# Designing a minibinder against DinB

The target is the bacterial damage-inducible protein DinB.

Target sequence: MEINDINEFLDYYKKVRKRTLRLIKNIPADKIEWSYHPDKFTFGDLIRHLANTERYMYCENVCFRPSLYSGHGTEFADGYDNIVAYLNEKHQESLEVLSKITPEDLQKKCMTPGGVALRVWKWLRLMAEHEIHHRGQMYTYLGLLGETVPSIYGLTEQEMHANSIKQQQEAQQ

Starting binder sequence: SSPKEIAKELFFFFGYDMDMLPYVLQFLIDEVEDEEQKEKVKQAAEILKGFMGSSKEELKKKLN

A model of the two together, with the target as the first chain:
Amino acid sequence: MEINDINEFLDYYKKVRKRTLRLIKNIPADKIEWSYHPDKFTFGDLIRHLANTERYMYCENVCFRPSLYSGHGTEFADGYDNIVAYLNEKHQESLEVLSKITPEDLQKKCMTPGGVALRVWKWLRLMAEHEIHHRGQMYTYLGLLGETVPSIYGLTEQEMHANSIKQQQEAQQ
Amino acid sequence: SSPKEIAKELFFFFGYDMDMLPYVLQFLIDEVEDEEQKEKVKQAAEILKGFMGSSKEELKKKLN
Repeated sequence: MEINDINEFLDYYKKVRKRTLRLIKNIPADKIEWSYHPDKFTFGDLIRHLANTERYMYCENVCFRPSLYSGHGTEFADGYDNIVAYLNEKHQESLEVLSKITPEDLQKKCMTPGGVALRVWKWLRLMAEHEIHHRGQMYTYLGLLGETVPSIYGLTEQEMHANSIKQQQEAQQ
Repeated sequence: SSPKEIAKELFFFFGYDMDMLPYVLQFLIDEVEDEEQKEKVKQAAEILKGFMGSSKEELKKKLN
């Protein structure tokens, strides 16, 4: 679906972020740098990556500037509280930048990584899809740790998820 | 930019995450309007496909 109005997109995007923040609340603080494999993102890497791509890649590109993304390491934010604060800070900066996008700007082509040209509205859609993808990864990570995750269906969904986590943990032993 | 440079920048900007990159590459192939750029993205995808199963460090070395 084409994005024709930045404010409608931002209303949707804020709901995507709200669901991400709800999931992050379930991450144990002492597991914030946990991953199932040393070559994979930790929770902290994922969250810092979302913050830095939002602010320094997507926002810059849709303003017709080259990306300023420079990584996702602990040098950007270290520890659970600092990481969540960093995500919130970059989100507010990003909302300010994005709120100025006009209907004409949405139809213009911006330069994305590697100099690949895309319409602004298409790049913004990937920003939301990118967060949803990484939120799905964090959901799986919580399952591997045996943590309870948010449910659309209340207790029934939580019960089915807990059974899946138990089976997965038994297979990994 | 060349297909190799496209592959290198996508790998870096998406956090060296080979689990996400196939999705991003397919998104670009589907959504890029310019046929010459679309072909370069397809070639970048073939470069990254040739490195499937490589460690993060091996990929960084090969894409430099």

All structures and binding effects described here are computed rather than measured.

## The binder's first loop and flanking helices

Let's talk about Asp17Arg with Asp19His. This candidate is predicted to bind worse than the starting design. In the binder's loop, Asp17 hydrogen-bonds to the target's Gln137 and Asp19 forms a salt bridge with its Lys40. Arg17 and His19 instead hydrogen-bond to the target's Asp39 backbone and His133, respectively. Losing acids beside a lysine plausibly costs more than these bonds return.

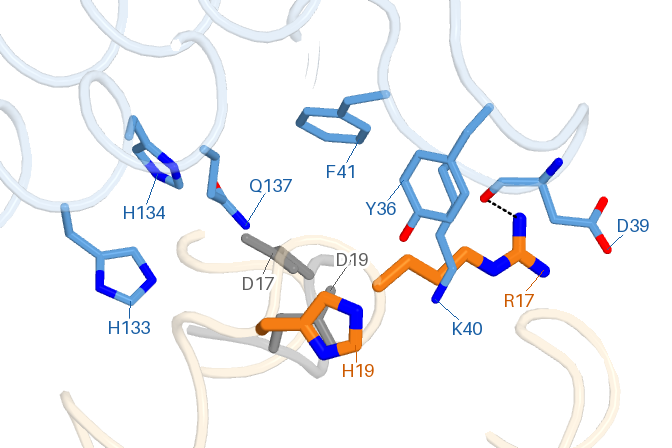
Asp17Arg and Asp19His near the target's Asp39, Lys40, His133 and Gln137, with old side chains gray, new ones orange and target residues blue. In every panel, a dashed line is a polar contact in that particular model; the text goes by what most predictions agree on, which may be fewer bonds.

Relative to the running best, Phe13Leu with Glu31Trp and Val41Glu is predicted to bind far worse. Originally, Phe13 nestles among the target's Met57, Ser67, Tyr69 and Pro113, Glu31 pairs with its Lys122, and Val41 meets its Val116. The candidate has no reliable modelled placement, so we cannot separate the effects of losing a ring, breaking a salt bridge and charging a nonpolar contact.

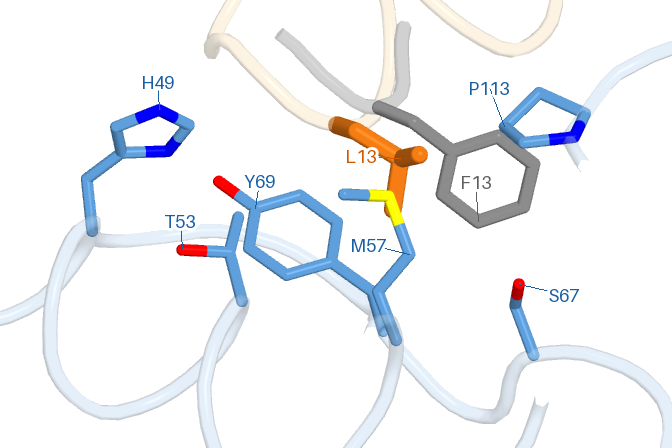
Phe13Leu laid onto the earlier design's pose, near the target's Met57, Ser67, Tyr69 and Pro113.

The combination of Tyr16Val, Met20Gln and Ser55Thr seems to hurt predicted binding. Val16 gains contact with the target's Phe41 and His49, while Thr55 stays clear. Gln20 keeps methionine's place against the target's His130, His133 and His134, adding a hydrogen bond to His133. The binder's Asp19 loses its salt bridge, however, and a polar amide may suit these rings less than methionine does.

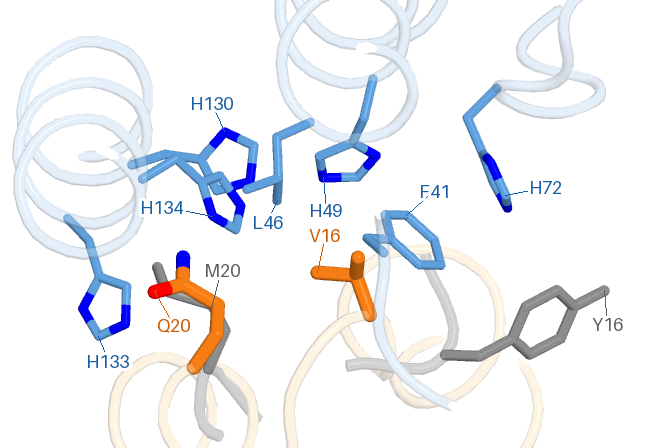
Tyr16Val and Met20Gln near the target's Phe41, His49, His130, His133 and His134.

With Met20Phe in place, predicted binding is about the same as for the running best. The ring, on the binder's second helix, keeps the target's His130 and His133 and trades His134 for Leu126. This looks like an even exchange of nonpolar contacts, and the starting design stays.

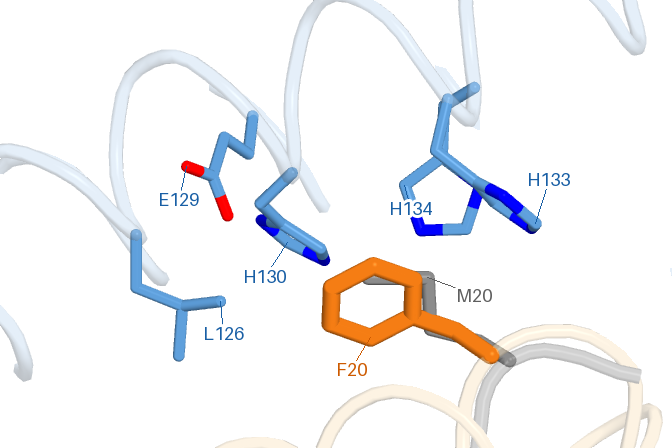
Met20Phe near the target's Leu126, His130, His133 and His134.

Under Gly15Tyr, Asp19Trp and Phe27Met, predicted affinity moves downward. Tyr15 finds no lasting partner, and Trp19 gives up the salt bridge to the target's Lys40 for a glancing touch on His133. Met27 keeps the target's Leu126 but exchanges Lys122 for Leu118 and Trp123. Added bulk in the loop apparently buys little, though any of the substitutions could be responsible.

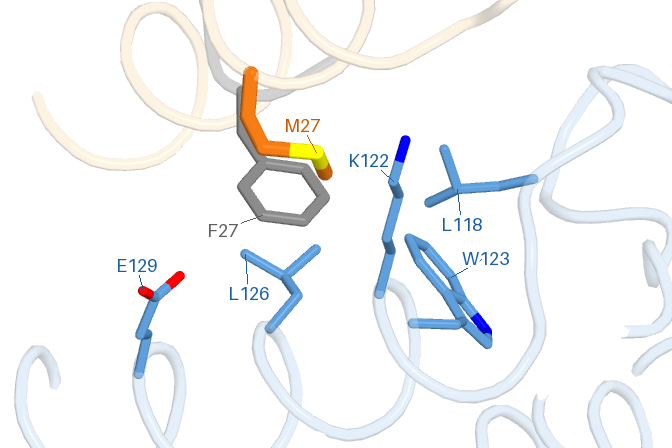
Phe27Met near the target's Leu118, Lys122, Trp123 and Leu126.

## The first helix and its neighbors

Let's talk about Phe12Ile, Phe14Trp and Gly15Val. Together they cause a large drop in predicted binding. Ile12 loses phenylalanine's contact with the target's Tyr69 and Ser70. Phe14 lies against the target's Met57, Trp123 and His130, but Trp14 retains only His130, and Val15 adds nothing. The binder's Ser1 and Ile6 also lose contacts, suggesting that the whole helix sits less well.

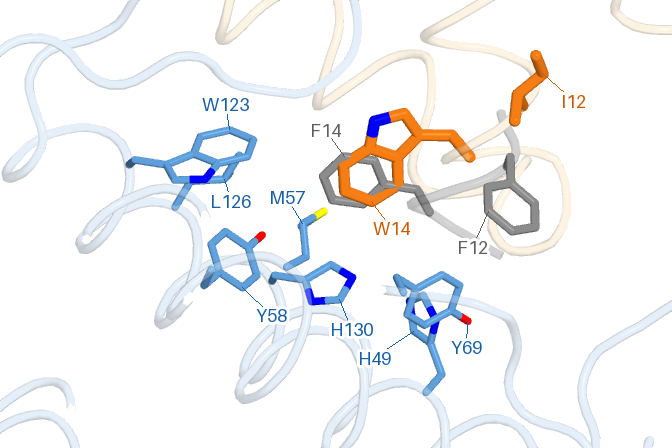
Phe12Ile and Phe14Trp near the target's Met57, Tyr69, Trp123 and His130.

Relative to the running best, Phe13His is predicted to bind better. Histidine preserves the contacts with the target's Met57, Ser67, Tyr69 and Pro113 and adds a hydrogen bond to Ser67. A flat ring with polar nitrogens seems well suited to a nonpolar site that includes a hydroxyl. The gain comes despite losing the binder's Asp19 salt bridge, and His13 is carried forward.

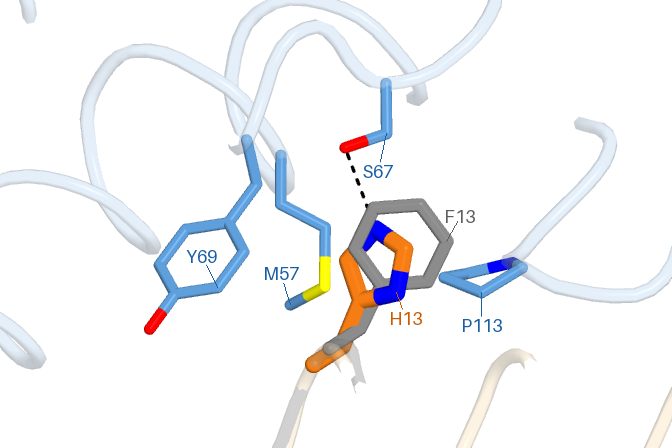
Phe13His near the target's Met57, Ser67, Tyr69 and Pro113.

The combination of Ser1Asn, Glu9Ile and Val32His seems to hurt predicted binding greatly. Asn1 still hydrogen-bonds to the target's Gly114 backbone, and Ile9 still meets Pro113 and Gly114. His32 leaves the target's Val116 and only grazes Leu118, while the binder's Phe14 loses the target's Trp123. These modest changes do not fully explain so large a drop.

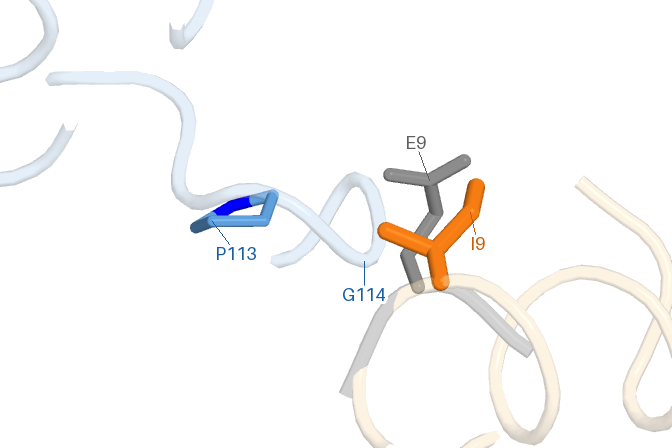
Glu9Ile beside the target's Pro113 and Gly114.

With Glu9Ser, Phe12Leu and Leu28Ser in place, predicted binding is weaker than for the running best. Ser9 replaces glutamate's broader contact with a hydrogen bond to the target's Pro113 backbone. Leu12 only skims the target's Tyr69, and position 28 remains marginal. The binder's Phe14 again loses Trp123, so these smaller side chains may leave the helix less well supported.

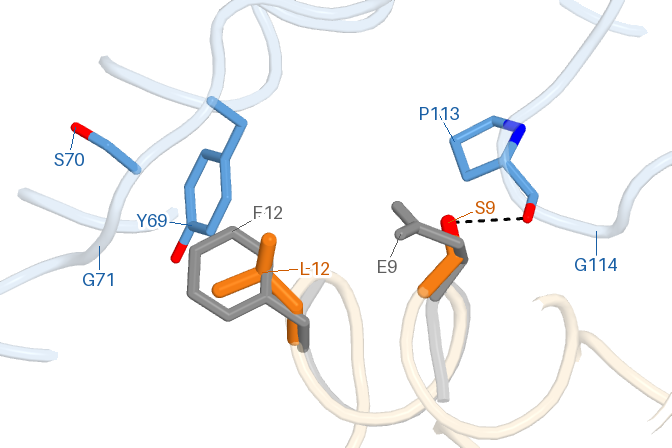
Glu9Ser and Phe12Leu near the target's Tyr69, Ser70, Pro113 and Gly114.

## Around the second helix

Under Val32Ala, predicted affinity hardly moves, and the running best stays. Valine, in the loop after this helix, rests on the target's Val116, whereas alanine only brushes that strand. The contact appears dispensable, so its loss alone is unlikely to explain the earlier drop with His32.

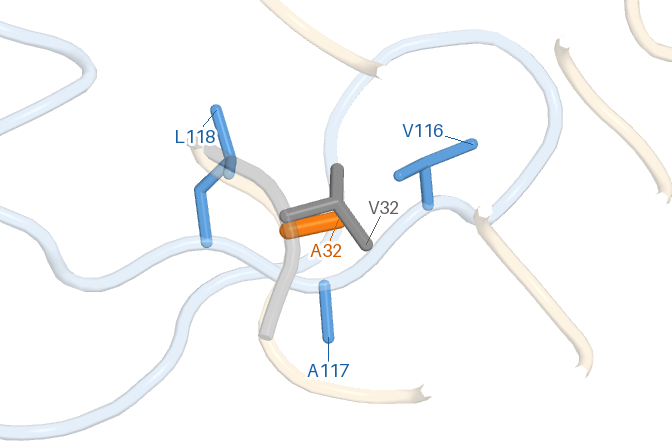
Val32Ala beside the target's Val116, Ala117 and Leu118.

Let's talk about Tyr16Gly with Met20Phe. The pair improves predicted binding, and both are carried forward. Phe20 again trades the target's His134 for Leu126, and the binder's Asp19 gains a hydrogen bond to the target's His133. Gly16, like tyrosine, hardly meets the target, but may let the loop bend more comfortably. Met20Phe alone was neutral before His13 arrived, so the gain could come from glycine or from the combination.

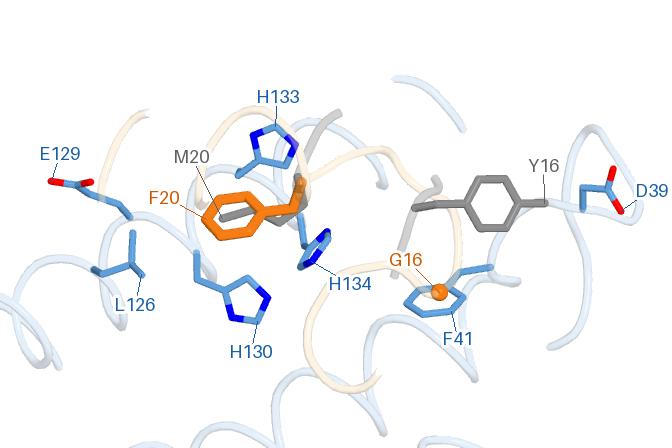
Tyr16Gly and Met20Phe near the target's Asp39, Phe41, Leu126, His130 and His133.

Relative to the running best, Leu25Phe is predicted to bind about the same and is not kept. Neither side chain holds contact with the target. The binder's Asp19 switches from the target's His133 to Lys40, displacing the binder's Asp17 there, with no evident net effect.

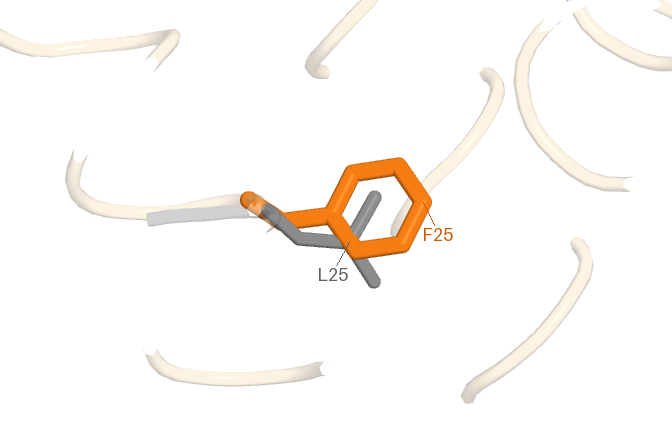
Leu25Phe, with no target residue close enough to be drawn.

## The aromatic face of the first helix

The Phe12His change seems to do nothing to predicted binding, and Phe12 stays. Histidine keeps the contact with the target's Tyr69 and Ser70 and adds a hydrogen bond to the Tyr69 backbone. An extra bond need not help, perhaps because polar groups must give up water to form it.

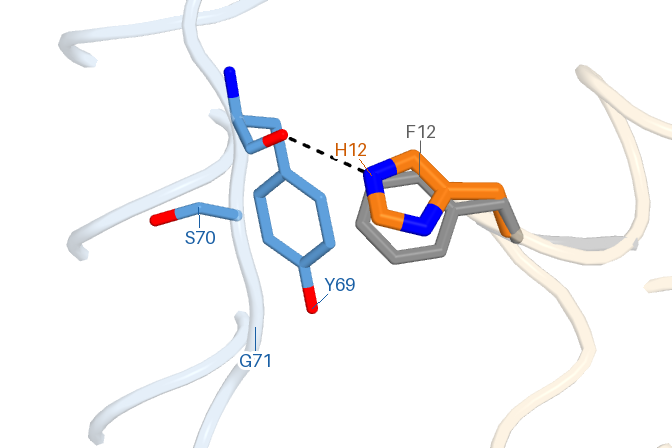
Phe12His beside the target's Tyr69, Ser70 and Gly71.

With Phe12Trp and Phe14Ile in place, predicted binding is weaker than for the running best. Trp12 loses the target's Ser70 and scarcely reaches Tyr69. Ile14 gives up the target's Met57, Trp123 and His130, merely grazing His49 and Tyr69. Both sites seem to fit a single ring better than a larger or branched side chain, though neither substitution is tested alone.

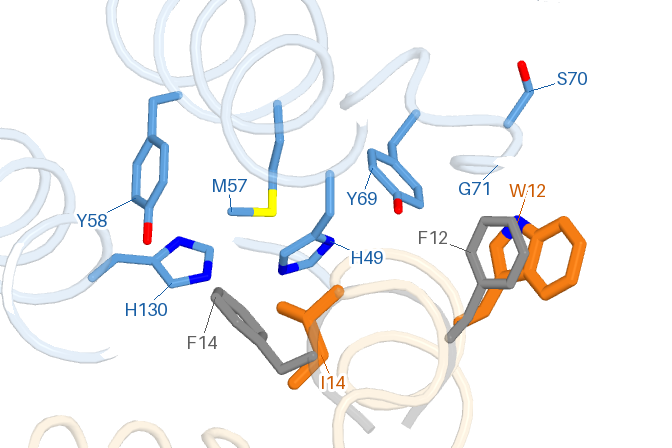
Phe12Trp and Phe14Ile near the target's His49, Met57, Tyr69, Ser70 and His130.

## The edge of the interface and beyond

Under Phe12His, Leu48Ile and Asn64Ser, predicted affinity stays level, and none is kept. His12 repeats its contacts and backbone hydrogen bond at the target's Tyr69. Binder positions 48 and 64 stay off the target before and after, consistent with the outcome for Phe12His alone.

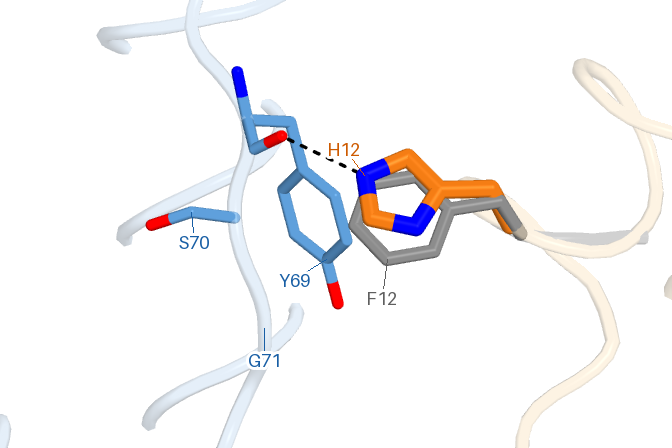
Phe12His near the target's Tyr69, Ser70 and Gly71.

Let's talk about Glu36Asp, Phe51Leu and Leu59Val. They improve predicted binding and are carried forward, although these positions in the binder's third and fourth helices make no lasting target contact before or after. The binder's Lys56 gains a backbone hydrogen bond to the target's Asp39, and Asp19 returns to the target's Lys40. That switch also accompanies neutral and weaker candidates, so the contacts explain little. A subtle change in the binder's own packing is possible.

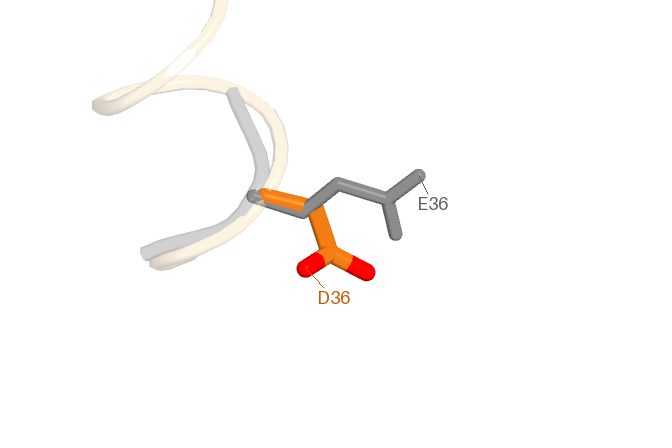
Glu36Asp, with no target residue close enough to be drawn.

## What DinB wants from a binder

The overall best design carries Phe13His, Tyr16Gly, Met20Phe, Glu36Asp, Phe51Leu and Leu59Val. Its modelled interface is confident, and it is predicted to bind far better than the start.

Final binder sequence: SSPKEIAKELFFHFGGDMDFLPYVLQFLIDEVEDEDQKEKVKQAAEILKGLMGSSKEEVKKKLN

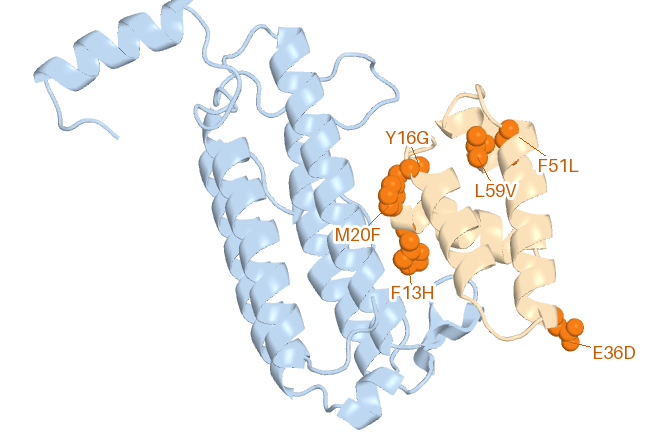
The final complex, with the target pale blue, the binder pale orange and side chains that differ from the start as orange spheres.

The predictions favor single rings along the binder's first helix: phenylalanine or histidine at 12 against the target's Tyr69, histidine at 13 bonding to its Ser67, and phenylalanine at 14 against its Met57, Trp123 and His130. His13 is the only gain isolated to one substitution.

The second helix presents a nonpolar side chain at 20 to the target's histidines, Tyr23 to its Leu126 and Glu129, and Phe27 to its Leu118 and Leu126. In the preceding loop, the favored design keeps glycines at 15 and 16 and aspartates at 17 and 19, facing the target's Gln137 and Lys40. The binder's Glu31 and Glu33 complement the target's Lys109, Arg119, Lys122 and Arg125, while Ile6, Gln37 and Val41 gather around its Val116. Most of these roles are inferred from contacts rather than isolated substitutions.

The predictions disfavor candidates that put tryptophan or branched side chains at 12 or 14, add bulk at 15, or remove the acids at 17, 19 or 31, although each of these changes came alongside others. They also caution against valuing a new hydrogen bond for its own sake: the clearest gain comes when one is added while the surrounding packing is preserved.